Researcher: The target is a Family 562 protein from Thermoproteaceae: MHSLYQKARCPFCGVEFNASIKSVVGDEAEVACPNGHVFTISISNSDFVLDCEIRDWERFSLLPQSTQQAVLEVIQSGRVPPDMQALMRRLRDAGVVVCT

The starting minibinder is: NEFIELGRAYFKGEKSKKEILKAVKEVARDKLKKYPNFKRSLYLMLTFLANLRPTNKELDEVVEVMSKYLADQPEEYRNRFEQVVAKIRRRNQ

Predicted starting complex, target first:
């Protein structure tokens, strides 16, 4: 299990940020800090809160209402359970949801 | 649901943040309890409010409207509202 985002600290500038996890190789992912430094982090269950927004409200409204509720609960909790990982990734990639 | 329409209008640039926050307060005051699925409607509102990046002053105005209507609601909904408010205030620091 891995989340769409993971809290990280840049080893070059020290900034803490929510790193976007796009792909995983083994138990690691390559991320970039807000200042553009690129480094590798270990994927873990971390205690962090995603700050997500719905951008394409029209496409969101076309989801079944039970699915809408599940997505809203993920956004409100800031955590993506294993059974929601695929859907949330699809919504992110399609531009329906954006997380920082 | 009016929060979905407000979201479309805001993110398409059809309405300013100020106009949207005024409408959120009006919809919350007048319609939130009347929606068939109160939980989904509340969570839509909370998600949208957090995404608008309100200042603490703007947030205080929404809190004033909402506190009256959440006082007699299940504790789950009051706790969720307070958690979202705290998140917004922390982000504003």
């Amino acid at each position: 299990m891995h989340s769409l985002y993971q809290k990280a600290r840049c080893p070059f500038c020290g900034v803490e940020f929510n790193a976007s996890i796009k792909s995983v190789v083994g138990d690691e992912a390559e991320v970039a800090c807000p200042n553009g430094h690129v480094f590798t982090i270990s994927i873990s269950n971390s205690d962090f809160v995603l700050d997500c927004e719905i951008r394409d409200w029209e496409r969101f409204s076309l989801l079944p209402q039970s699915t809408q509720q599940a997505v809203l609960e993920v956004i409100q909790s800031g955590r993506v359970p294993p059974d929601m990982q695929a859907l949330m990734r699809r919504l992110r990639d399609a531009g329906v949801v954006v997380c920082t | 649901n009016e929060f979905i329409e407000l979201g479309r209008a805001y993110f398409k640039g059809e309405k300013s943040k100020k106009e949207i926050l005024k409408a959120v307060k009006e919809v919350a005051r007048d319609k939130l309890k009347k929606y068939p699925n109160f939980k989904r409607s509340l969570y839509l509102m909370l998600t949208f409010l957090a995404n608008l990046r309100p200042t603490n002053k703007e947030l205080d105005e929404v809190v004033e409207v909402m506190s009256k209507y959440l006082a007699d609601q299940p504790e789950e909904y009051r706790n969720r509202f307070e958690q979202v408010v705290a998140k917004i205030r922390r982000r504003n620091q």

Modeller: All structures and binding outcomes here are computational predictions, not measurements.

Researcher: The first candidate makes I4Y and G7L in the binder's helix 1. How does it fare?

Modeller: It ranks worse, so the start remains the working design. Binder Ile4 originally rests against target Trp57 and Ser61, while Gly7 just grazes that tryptophan. The variant has no reliable pose. Two larger side chains may crowd this patch, but their effects cannot be separated.

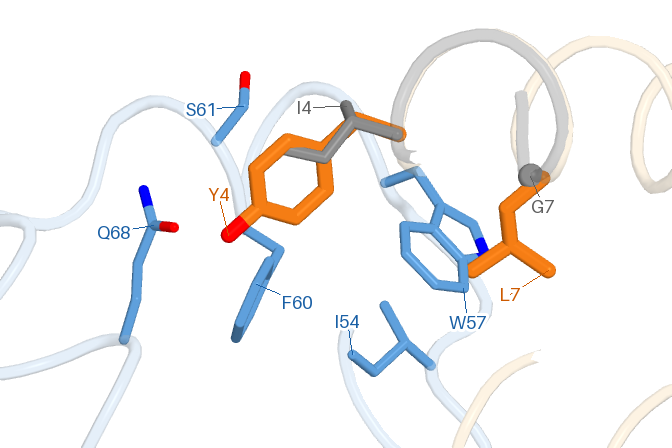
I4Y and G7L are overlaid on the earlier pose, with old side chains gray, new ones orange, and target Ile54, Trp57, Phe60, Ser61 and Gln68 blue. These views use one predicted model apiece and draw its polar contacts as dashes; some don't hold up in repeat predictions, and the text doesn't count them.

Researcher: What about R40L in helix 3, with R53H in a loop?

Modeller: Computed binding goes up, and this becomes the working design. Binder Arg40 lies against target Gln65 and hydrogen-bonds to Gln68. Leucine gives up that bond but fits against target Gln65, Gln68 and Gln69, keeping a backbone hydrogen bond to the last. A compact nonpolar group plausibly suits the glutamines' methylenes. Binder position 53 only trades a faint contact with target Asp51 for one with Glu53, though it may contribute.

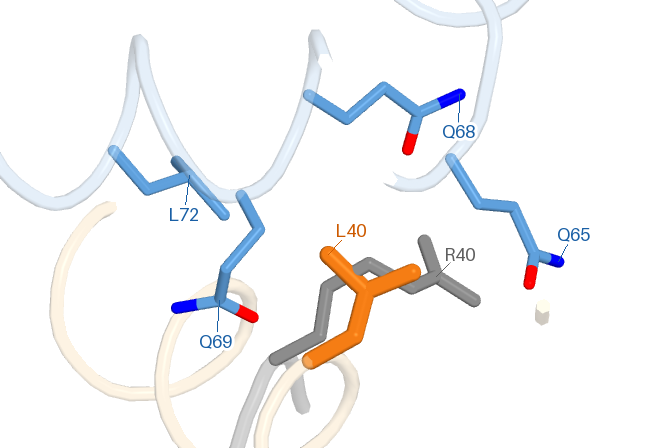
R40L is shown with target Gln65, Gln68, Gln69 and Leu72.

Researcher: And F11R in helix 1 with N51E in helix 3?

Modeller: Predicted affinity decreases sharply. In the working design, Phe11 covers target Glu53, Arg55 and Trp57, and binder Asn51 also meets that glutamate. The variant cannot be placed with confidence, but repulsion is a reasonable guess: arginine would approach target Arg55, and glutamate target Glu53.

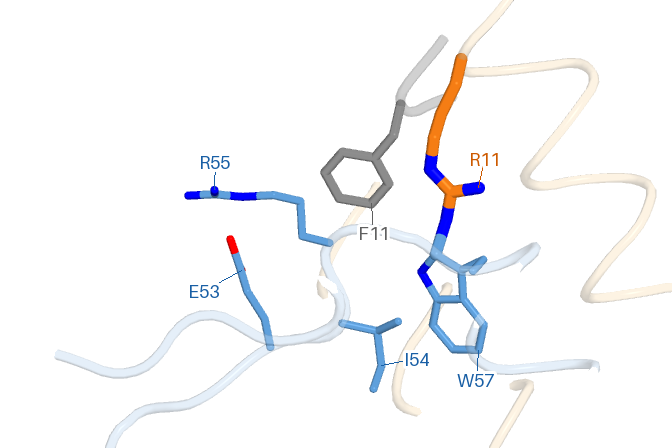
F11R appears beside target Glu53, Ile54, Arg55 and Trp57.

Researcher: What do R8E in helix 1 and R80Y in helix 5 do?

Modeller: Computed binding is essentially unchanged, and neither is kept. Binder Glu8 adds contact with target Trp57 and a hydrogen bond to the backbone of Glu58, but brings like charges together, and binder Lys12 loses its salt bridge to that glutamate. These effects may cancel. Binder Tyr80 leans on target Gln76, as the arginine does.

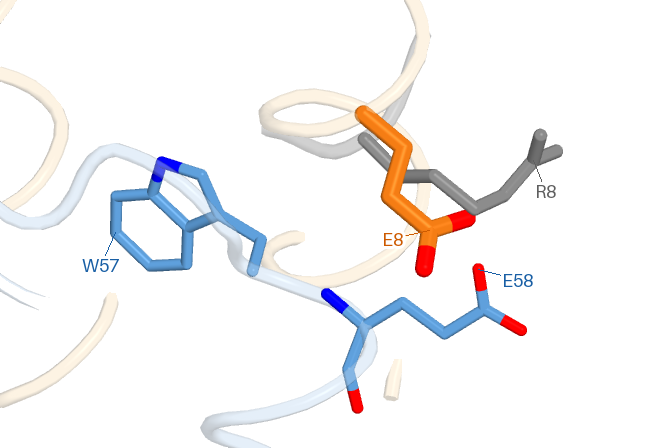
R8E is drawn with target Trp57 and Glu58.

Researcher: How about Y43L and L44H, both in helix 3?

Modeller: The pair is predicted to destabilize the complex. Binder Tyr43 spans target Gln69, Leu72, Glu73 and Gln76, whereas leucine reaches only Leu72 and Glu73. Binder His44 gains a hydrogen bond to target Gln68 but lacks leucine's contact with Phe60. The new polar bond probably cannot repay the lost packing.

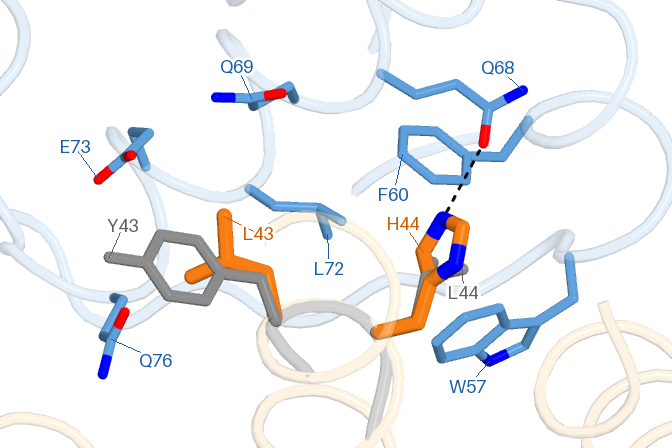
Y43L and L44H face target Phe60, Gln68, Gln69, Leu72, Glu73 and Gln76.

Researcher: What happens with L40F and H53M?

Modeller: That candidate ranks worse, and its pose is uncertain. Phenylalanine may be too bulky for the place binder Leu40 occupies among the target's glutamines. Binder His53 only brushes target Glu53, but its replacement could matter too.

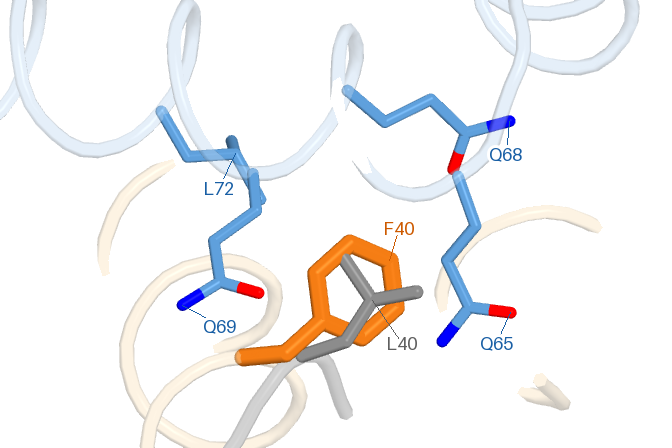
L40F is shown near target Gln65, Gln68, Gln69 and Leu72.

Researcher: And F11V together with L40N?

Modeller: Computed binding goes down steeply. Valine would offer target Arg55 and Trp57 less surface than binder Phe11, and asparagine puts a polar amide where binder Leu40 packs. Without a dependable structure, either could be responsible.

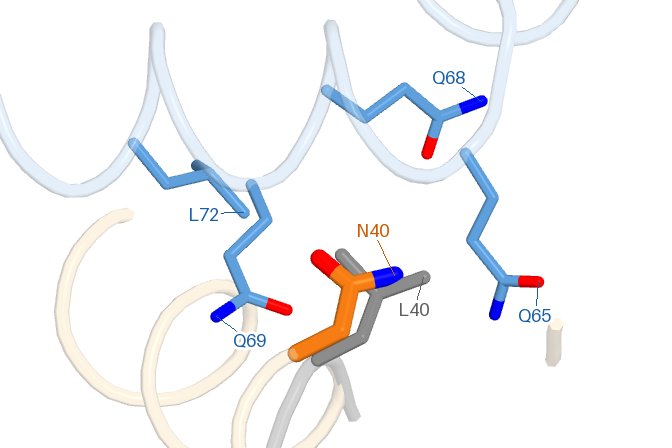
L40N appears with target Gln65, Gln68, Gln69 and Leu72.

Researcher: What of L40T with L44F?

Modeller: It ranks far worse, with no trustworthy pose. Threonine is shorter and more polar than leucine, so may cover the target's glutamines poorly. Phenylalanine may overfill the space where binder Leu44 meets target Phe60 and Leu72.

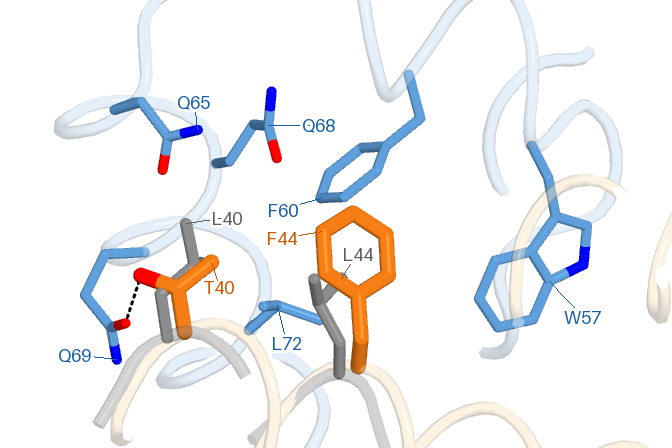
L40T and L44F are drawn with target Trp57, Phe60, Gln65, Gln68, Gln69 and Leu72.

Researcher: How does I4Y do alongside L40N?

Modeller: Predicted affinity decreases greatly, and the geometry is unresolved. The substitutions alter binder contacts with target Trp57 and Ser61 and with the glutamine patch. Both candidates so far with Asn40 fall heavily, which casts suspicion on it without clearing Tyr4.

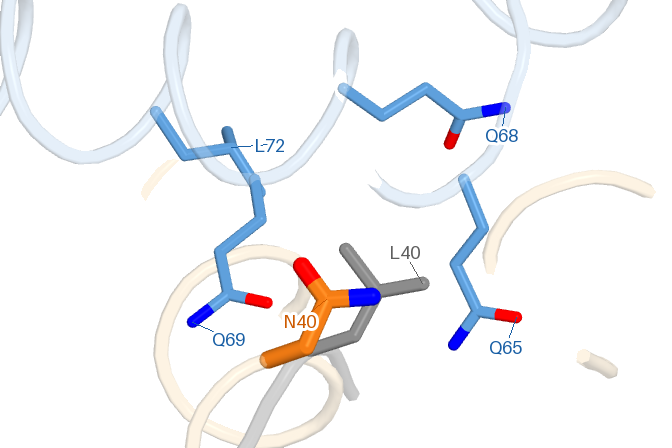
L40N is pictured beside target Gln65, Gln68, Gln69 and Leu72.

Researcher: What does F48L, in helix 3, do alone?

Modeller: It is predicted to stabilize the complex substantially, and joins the working design. Both side chains sit against target Trp57. With leucine, binder Thr47 also reaches that ring, although binder Lys12 loses its salt bridge to target Glu58. The smaller hydrophobe may let the helix settle around the tryptophan, but the contacts hardly explain so large a gain.

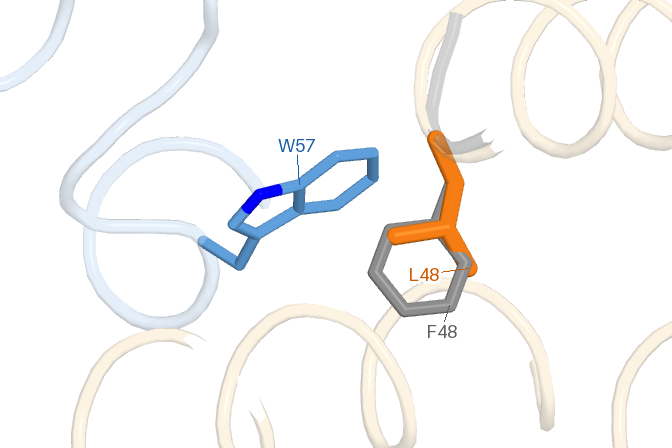
F48L is shown against target Trp57.

Researcher: And R8V with L44S?

Modeller: Computed binding goes down. Binder Val8 keeps contact with target Glu58 and adds Trp57. However, binder Leu44 presses on target Leu72, while serine scarcely reaches it or Trp57. Losing that hydrophobic support is the likelier cost.

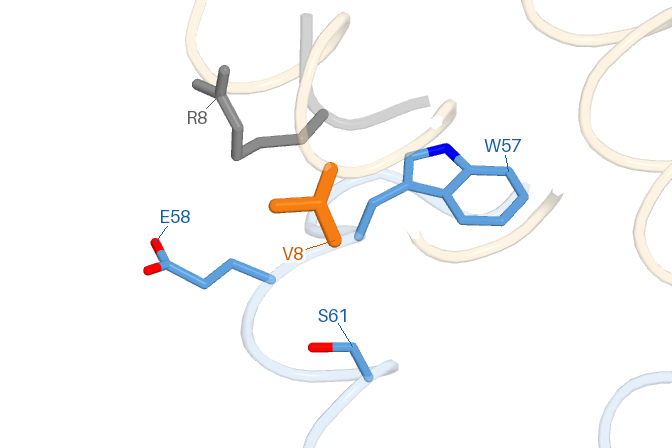
R8V appears with target Trp57, Glu58 and Ser61.

Researcher: What about L40N paired with N51L?

Modeller: This ranks far worse and yields no reliable pose. Besides putting an amide at position 40 again, it removes binder Asn51, which touches target Glu53 and hydrogen-bonds to the backbone of Ile54. A leucine side chain cannot make such a bond, so both substitutions may hurt.

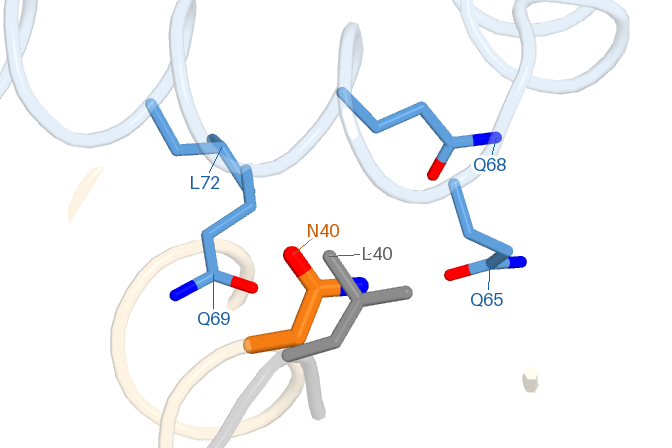
L40N is drawn near target Gln65, Gln68, Gln69 and Leu72.

Researcher: How do T47I and N51W, both in helix 3, fare?

Modeller: They are predicted to destabilize the complex severely. Binder Ile47 adds contact with target Ile75 but loses threonine's hydrogen bond to Gln76. Binder Trp51 lies on target Arg55 and Trp57, abandoning Glu53 and the bond to the Ile54 backbone. Extra nonpolar surface seems a poor exchange for those hydrogen bonds.

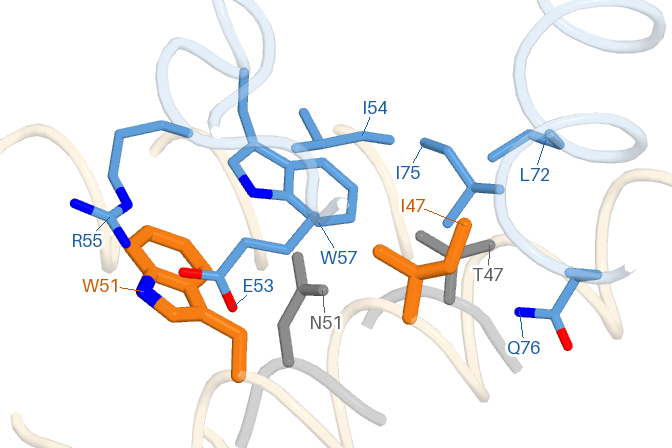
T47I and N51W face target Glu53, Ile54, Arg55, Trp57, Leu72, Ile75 and Gln76.

Researcher: What happens with I4Y and N51Q?

Modeller: Predicted affinity increases, and both enter the working design. Binder Tyr4 leaves target Trp57, keeps Phe60 and Ser61, and gains packing and a hydrogen bond with Gln68. Binder Gln51 preserves the bond to target Ile54's backbone and now packs against that residue too. Each plausibly benefits from a polar group with longer reach. The earlier losses with I4Y may therefore reflect its partners or the different background.

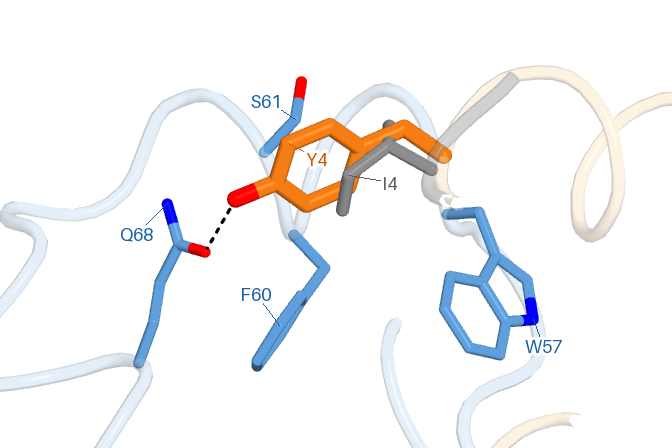
I4Y is shown with target Trp57, Phe60, Ser61 and Gln68.

Researcher: And F11V combined with A50L in helix 3?

Modeller: The candidate ranks better and becomes the working design. Binder Val11 retains target Arg55 but lets go of Trp57. Binder Leu50 reaches target Gln76, where alanine has no lasting contact. Binder His53 also gains a hydrogen bond to target Glu53, and binder Lys87 one to the backbone of target Gln76. These additions may outweigh the lost ring, so valine itself need not be an improvement.

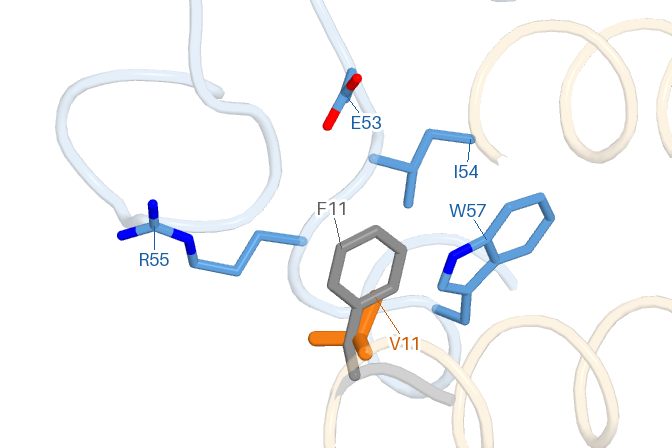
F11V appears beside target Glu53, Ile54, Arg55 and Trp57.

Researcher: What do L40F and L46F do in helix 3?

Modeller: Computed binding goes down. Binder Phe40 adds target Gln69 and Leu72 to leucine's contacts, but binder Lys39 and Tyr43 lose that glutamine, and binder Asn37 loses its hydrogen bond to target Gln65. The ring may gain its contacts at its neighbours' expense. Binder position 46 only skims target Gln76 either way.

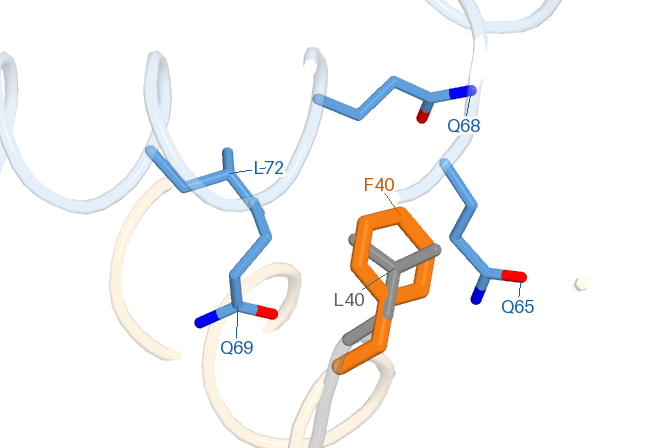
L40F is pictured with target Gln65, Gln68, Gln69 and Leu72.

Researcher: How about G7W with Y43Q?

Modeller: Predicted affinity decreases sharply. Binder Trp7 settles against target Trp57, which glycine hardly meets, while binder Tyr4 shifts its packing from target Phe60 and Gln68 to Trp57. Binder Gln43 hydrogen-bonds to target Gln69's backbone but loses tyrosine's contact with Glu73. Crowding at position 7, loss of the ring at 43, or both could explain the drop.

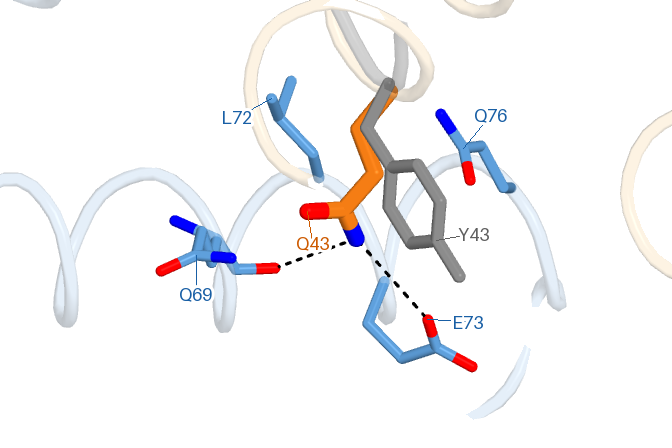
Y43Q is drawn with target Gln69, Leu72, Glu73 and Gln76.

Researcher: Which design is best overall?

Modeller: The one carrying I4Y, F11V, R40L, F48L, A50L, N51Q and R53H. It ranks far better than the start, and its interface is confidently predicted. Its sequence is: NEFYELGRAYVKGEKSKKEILKAVKEVARDKLKKYPNFKLSLYLMLTLLLQLHPTNKELDEVVEVMSKYLADQPEEYRNRFEQVVAKIRRRNQ

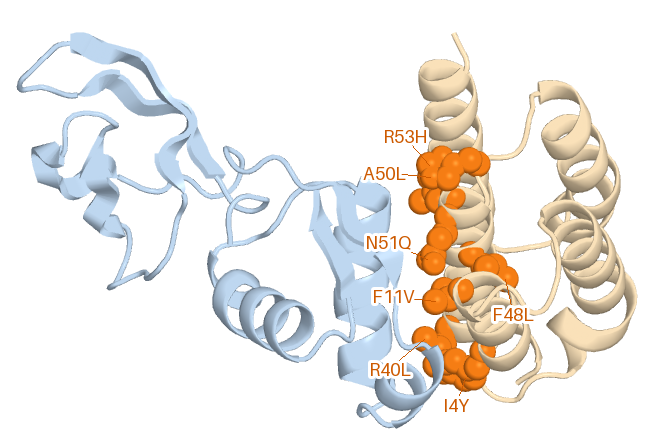
The whole final complex shows the target in pale blue, the binder in pale orange, and side chains that differ from the start as orange spheres.

Researcher: What does this target want from a binder?

Modeller: The predictions favor an interface carried by helix 3, with medium-sized hydrophobes: Leu40 against target Gln65 and Gln68, Leu44 against target Phe60 and Leu72, Leu48 against target Trp57, and Leu50 against target Gln76. Only Leu48's benefit is isolated; the other preferences are inferred from paired substitutions.

They also favor a broad ring at binder position 43 and well-placed hydrogen bonds: Tyr4 to target Gln68, Thr47 to target Gln76, and an amide at 51 to target Ile54's backbone. Binder position 11 tolerates valine. They disfavor bulk at binder position 7, small polar residues or phenylalanine at 40 and 44, histidine at 44, phenylalanine at 48, like charges facing target Glu53 and Arg55, and trading the hydrogen bonds at 47 and 51 for nonpolar surface.